Student: The target is the bacterial RNA-binding protein KhpA: MKEFIEFIAKHLVDNPDTVQLEESTPDEKTIELTLKVGAEDVGKVIGKQGKTAQAMRTLLTAIAAKEGKRAILKILD

The starting nanobody, numbered sequentially rather than by an antibody scheme, is: EVQLVESGGGLVQPGGSLRLSCAASGFTFSNNVMGWFRQAPGQEREFVALIFVSTGYTDYSDSARGRFTISRDNAKNTVYLQMNSLKPEDTGVYFCAAFVVQRRRGPSLDLYWGQGTQVTVSS

Co-folded model of the target and the binder:
């Protein structure tokens, strides 16, 4: 799961080595991914009007649903 | 620019097979994720299968695993879903999706949907 989001984020940013992705399970029905990138790359993973972040959330939701779970993507600045 | 055209849907008896095709145009990036989603009447669109184009990595929903196979023909820029052992619960509209990495106006991940193709499994 997090491998997919990590792969995409590394292809969107200028500094792939700064990409950090943490997975947590705040409850048994929820998977939370926290994506951190270098400050100058935050706009690249959010995209104009949040469009890129929303596409990543759609992909994450689809993958999490095969396990019967909700998916949350947080993007840290 | 990016267009996805699904085909191959139809009416089939339980236990039958169908092969769906999604012809893609307008994208040239190797870092794409493509997949199939389906929607039954009154239901939300649900995940069926994904393929990472560059690596060939695939993933399937629990309902599809073992019965459906996603594949790609790079020469035709087309993604297929081979559906075997079809059941009435597989009935729905099947949509092709593309998650396209592009860099023309700054980096972005763009999501595109096809128009859908109807699959009906009934005796």

All structures and binding effects discussed here are predicted, not measured. How does S108K+D110N do?

Tutor: It ranks worse than the starting design, which remains the parent sequence. In the binder's CDR3, Ser108 only grazes target Leu12 and Thr52, and Asp110 has no steady contact. The variant cannot be placed confidently on the target, and those sparse contacts don't explain why.

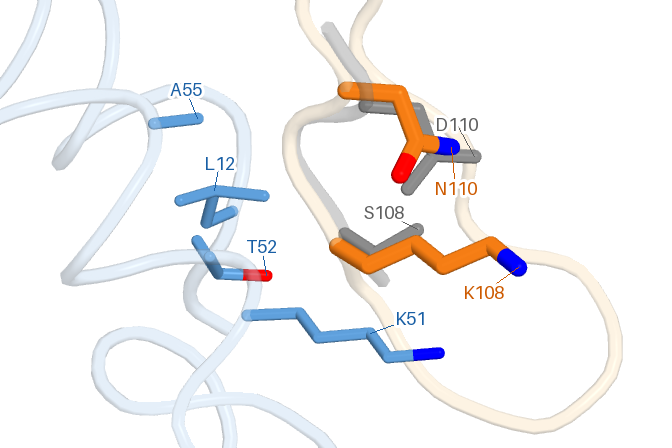
S108K+D110N is shown near target Leu12, Lys51 and Thr52, with old side chains gray, new ones orange and target residues blue. Dashes in these pictures mark polar contacts in a single prediction; the text goes by what most predictions agree on, which may be fewer bonds.

Student: What about F99M+R105G?

Tutor: This also ranks worse, with no reliable pose. Binder Phe99 rests against target Thr58 and Leu59, while binder Arg105 has no lasting partner. Flexible methionine may replace a flat ring poorly, though glycine could also loosen CDR3.

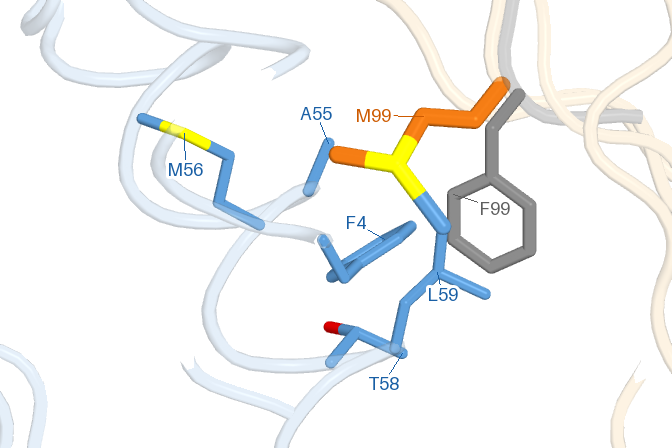
F99M is shown with target Ala55, Thr58 and Leu59.

Student: And V101Q+L109D?

Tutor: It ranks worse, and its placement is uncertain. Binder Leu109 nestles among target Ile8, Thr52, Ala55 and Met56, with a backbone hydrogen bond to Thr52. Burying a charge in that largely nonpolar pocket is probably costly. Binder Val101 only brushes target His11 and Leu12, but its edit may contribute.

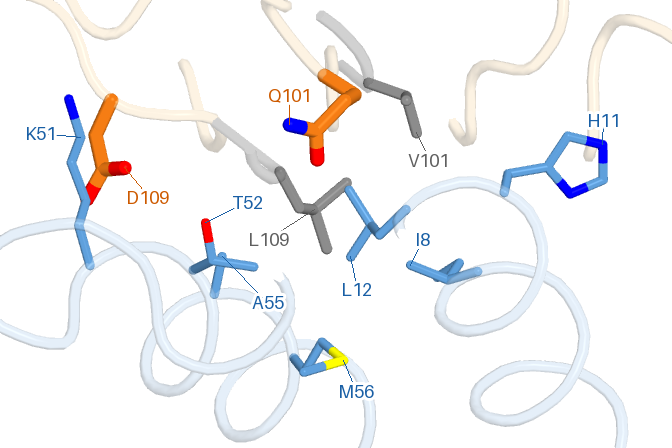
V101Q+L109D is laid onto the parent's pose beside target Ile8, His11, Leu12, Thr52 and Met56.

Student: What happens with L50V+R105D?

Tutor: The variant ranks worse and finds no convincing pose. Leu50 in CDR2 lies against target Leu59 and Ile63, which a shorter valine may struggle to reach. That cannot be separated from the charge reversal at binder position 105.

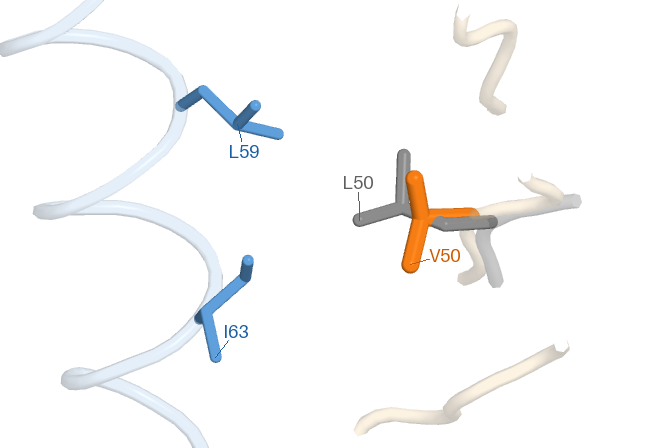
L50V is shown with target Leu59 and Ile63.

Student: How does D59E compare?

Tutor: It ranks about the same and isn't kept. Binder Asp59 lies against target Lys66 and forms a salt bridge with it. Glutamate keeps the bridge while its packing shifts to target Phe4, so either acid seems to serve.

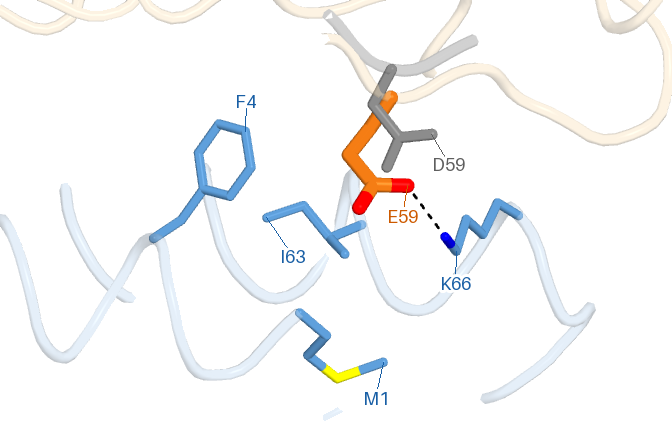
D59E is shown with target Phe4, Ile63 and Lys66.

Student: What about N31T+L109S?

Tutor: That ranks worse, without a dependable pose. Asn31 in CDR1 originally touches target His11. Small, polar serine would probably leave binder Leu109's pocket underfilled, although either edit could be responsible.

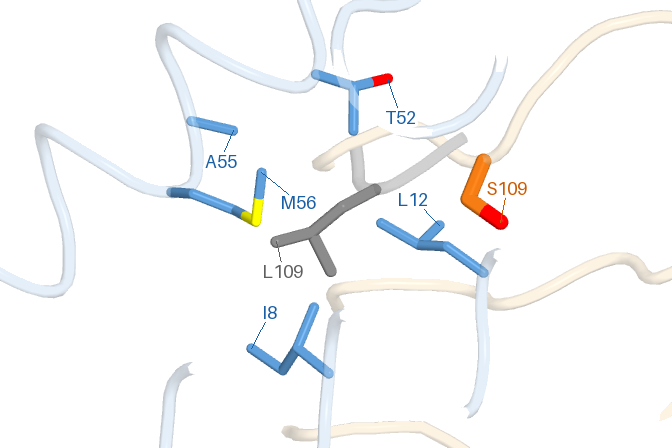
L109S is shown with target Ile8, Thr52, Ala55 and Met56.

Student: And D59Q+F99T?

Tutor: It ranks worse, and no trustworthy complex emerges. Neutral glutamine cannot keep the salt bridge to target Lys66, and threonine offers target Thr58 and Leu59 much less surface than phenylalanine. Both losses are plausible causes.

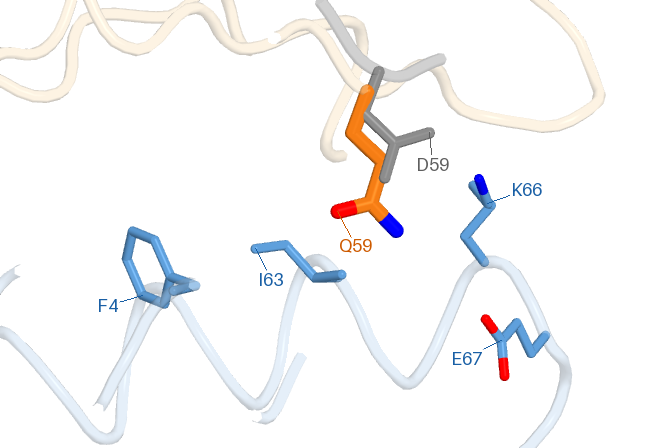
D59Q is shown with target Phe4, Lys66 and Glu67.

Student: What does L50N do alone?

Tutor: It ranks worse, leaving the pose unresolved. Asparagine is close to leucine in size but polar, and the side chains of target Leu59 and Ile63 offer no hydrogen bonds. This suggests that binder position 50 needs a hydrophobic residue.

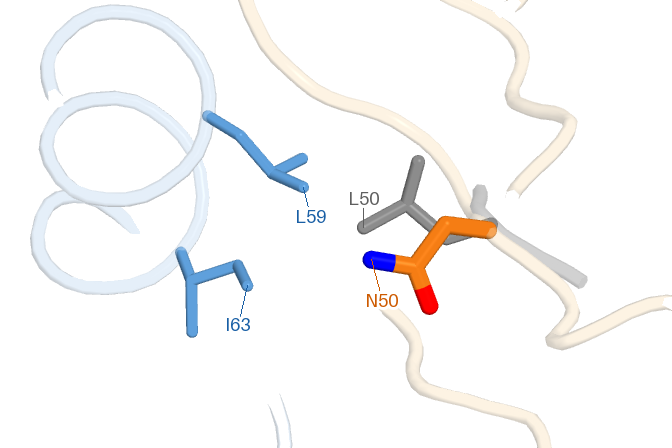
L50N is shown with target Leu59 and Ile63.

Student: How about F52I+F99W?

Tutor: It ranks far better and becomes the parent sequence. Binder Ile52 meets target Phe4 and Phe7, as phenylalanine does. Binder Trp99 retains the contacts with target Thr58 and Leu59, adds packing against Ala55, and hydrogen-bonds to that alanine's backbone. Its larger ring carries an NH donor that phenylalanine lacks.

Elsewhere, binder Val33 gains contact with target Ile8, binder Leu50 reaches target Phe4, and binder Tyr57 hydrogen-bonds to target Glu3. Binder Asp59 loses its packing against target Lys66. This pair alone cannot tell us which edit deserves the credit.

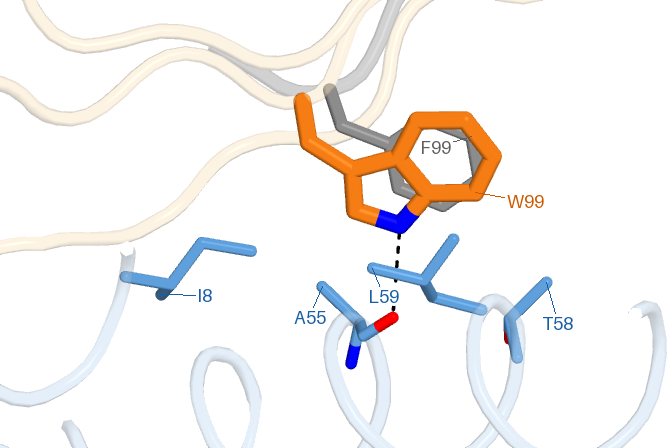
F99W is shown with target Ala55, Thr58 and Leu59.

Student: What does S30M do on that parent?

Tutor: The ranking is essentially unchanged, so Ser30 stays. Either side chain at this CDR1 position only skims target Phe7, so the extra hydrophobic surface apparently goes unused.

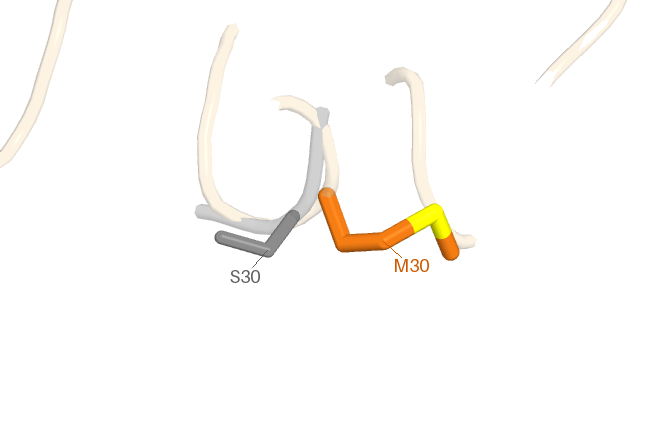
S30M is shown with no target residue close enough to draw.

Student: And W99F+L111P?

Tutor: This one ranks worse. Binder Phe99 holds only target Leu59, giving up Thr58 and both the packing and hydrogen bond at Ala55. Binder Leu111 touches target Thr58, whereas proline touches Ala55 instead. Other contacts shift both ways, including binder Leu109 losing its packing against target Thr52. Poorer coverage of this target helix is a likely cause.

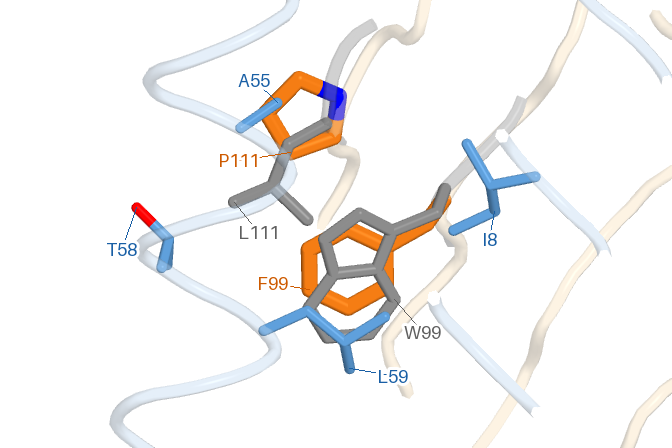
W99F+L111P is shown with target Ala55, Thr58 and Leu59.

Student: What about T58A+L109I?

Tutor: It ranks worse too. The binder's own Thr58 hardly reaches target Phe4, and alanine is no different. Binder Ile109 keeps target Ile8, Thr52 and Ala55 and the backbone hydrogen bond, but loses Leu12 and Met56, which leucine reaches in this parent. Binder Val101 also leaves target His11. Isoleucine branches nearer the backbone, so the pocket may select for shape as well as hydrophobicity, though that edit isn't isolated.

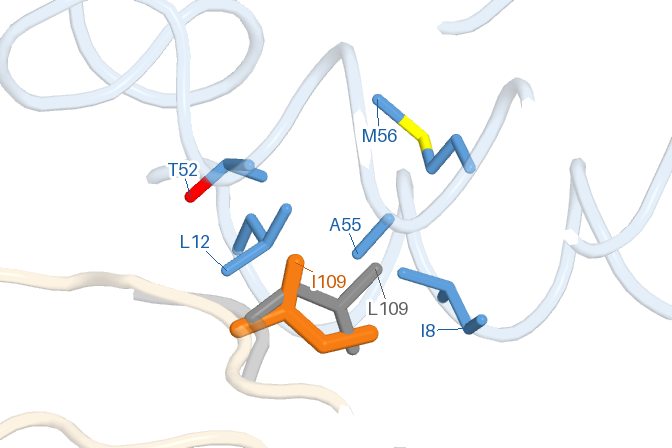
L109I is shown with target Ile8, Leu12, Thr52 and Met56.

Student: How does N32A fare?

Tutor: It ranks better and joins the parent sequence. Both asparagine and alanine make only glancing contact with target Phe7. However, binder Val33 now packs against that ring and binder Val101 against target Ile8, while binder Asn31 loses its hydrogen bond and packing with target His11. The benefit may be indirect, with a smaller residue letting the loops settle differently.

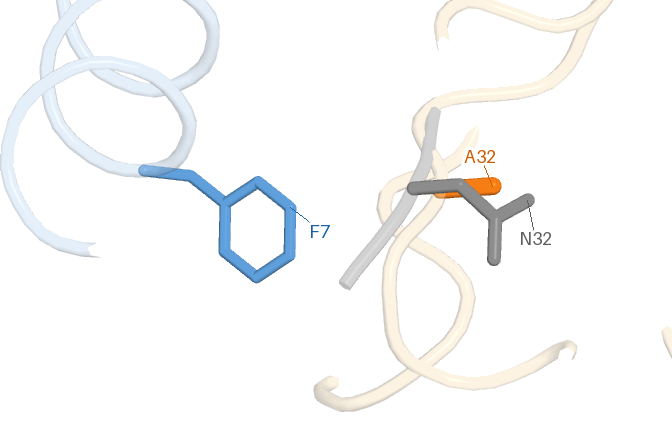
N32A is shown with target Phe7.

Student: And N31L+S108K?

Tutor: The pair ranks better, and both edits carry forward. Binder Asn31 now only grazes target Phe7, whereas Leu31 lies against target His11, plausibly offering its ring a useful nonpolar surface. Binder Lys108, like serine, scarcely meets target Leu12 and Thr52. The contacts change at position 31, but neither edit is tested alone.

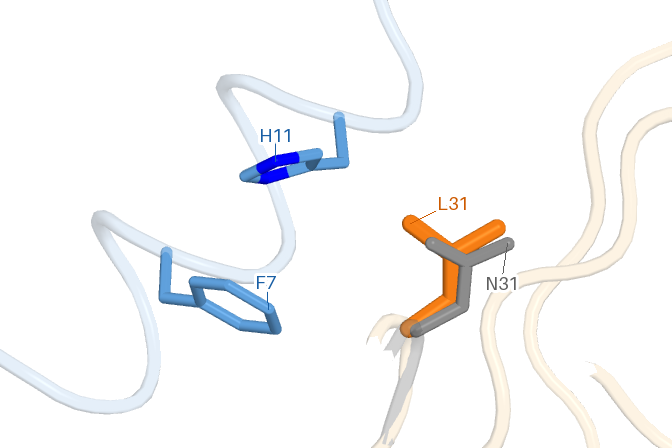
N31L is shown with target Phe7 and His11.

Student: What does W99F do by itself?

Tutor: It ranks worse. Phenylalanine again keeps target Leu59 but loses Ala55, Thr58 and the backbone hydrogen bond. This isolates binder Trp99 as a contributor to predicted binding, probably through both its breadth and its donor.

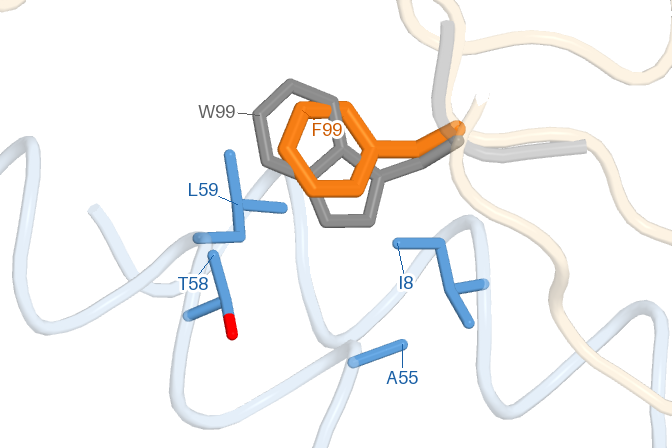
W99F is shown with target Ala55, Thr58 and Leu59.

Student: How about W99L+K108S?

Tutor: That ranks far worse. Binder Leu99 reaches only target Leu59 and cannot supply tryptophan's hydrogen bond, while binder position 108 stays peripheral. Binder Leu31 also loses target His11, although binder Arg103 gains a hydrogen bond to the backbone of target Val13. Losing the aromatic surface altogether may deepen the drop, but K108S could share the blame.

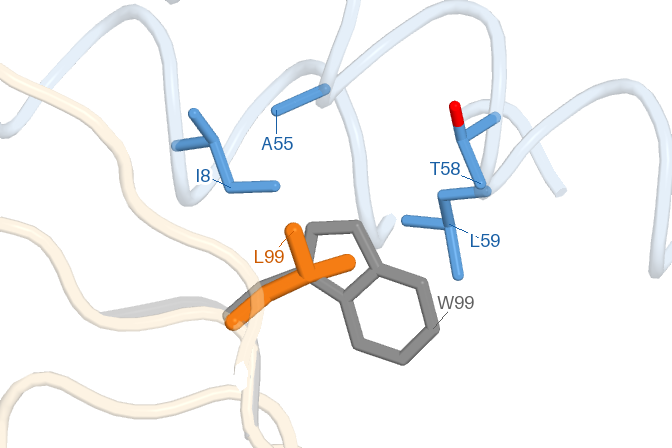
W99L is shown with target Ala55, Thr58 and Leu59.

Student: And Y57N+K108R?

Tutor: It ranks about level, so the parent sequence stands. Binder Tyr57 packs against target Glu3 and Phe4 and hydrogen-bonds to Glu3, while asparagine hardly reaches either. Binder Arg108 remains at the fringe of target Leu12 and Thr52. Binder Ile52 gains contact with target Glu3, which may compensate, or the tyrosine's contacts may simply matter little.

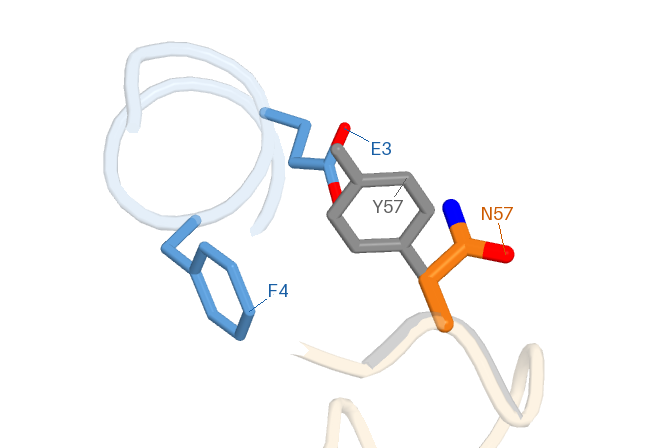
Y57N is shown with target Glu3 and Phe4.

Student: Which design ranks best overall?

Tutor: The one carrying N31L+N32A+F52I+F99W+S108K, which ranks far better than the start and has a confidently predicted interface: EVQLVESGGGLVQPGGSLRLSCAASGFTFSLAVMGWFRQAPGQEREFVALIIVSTGYTDYSDSARGRFTISRDNAKNTVYLQMNSLKPEDTGVYFCAAWVVQRRRGPKLDLYWGQGTQVTVSS

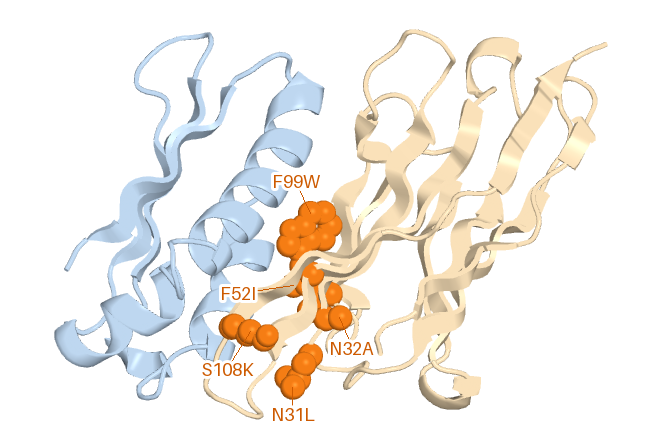
The final complex shows the target in pale blue and the binder in pale orange, with side chains that differ from the start as orange spheres.

Student: So what does this target want from a binder?

Tutor: The predictions favor well-fitted hydrophobic side chains across its helices. In CDR3, that means tryptophan at 99, covering target Ala55, Thr58 and Leu59 with a hydrogen bond to the backbone, and leucine at 109, reaching target Ile8 and Met56. In CDR2, they favor leucine at 50 against target Leu59 and Ile63, and accept either acid at 59 opposite target Lys66. In CDR1, they favor small alanine at 32 and, less certainly, leucine at 31 against target His11.

Binder Val33 and Ile52 cover target Phe4 and Phe7, and binder framework residues Phe37 and Phe47 cover target Ala62, though their individual importance is untested. Binder positions 30, 57 and 108 appear more tolerant.

The predictions argue against a polar residue at binder position 50 and a smaller one at 99. From paired edits, they also disfavor charged, small polar or beta-branched replacements for binder Leu109.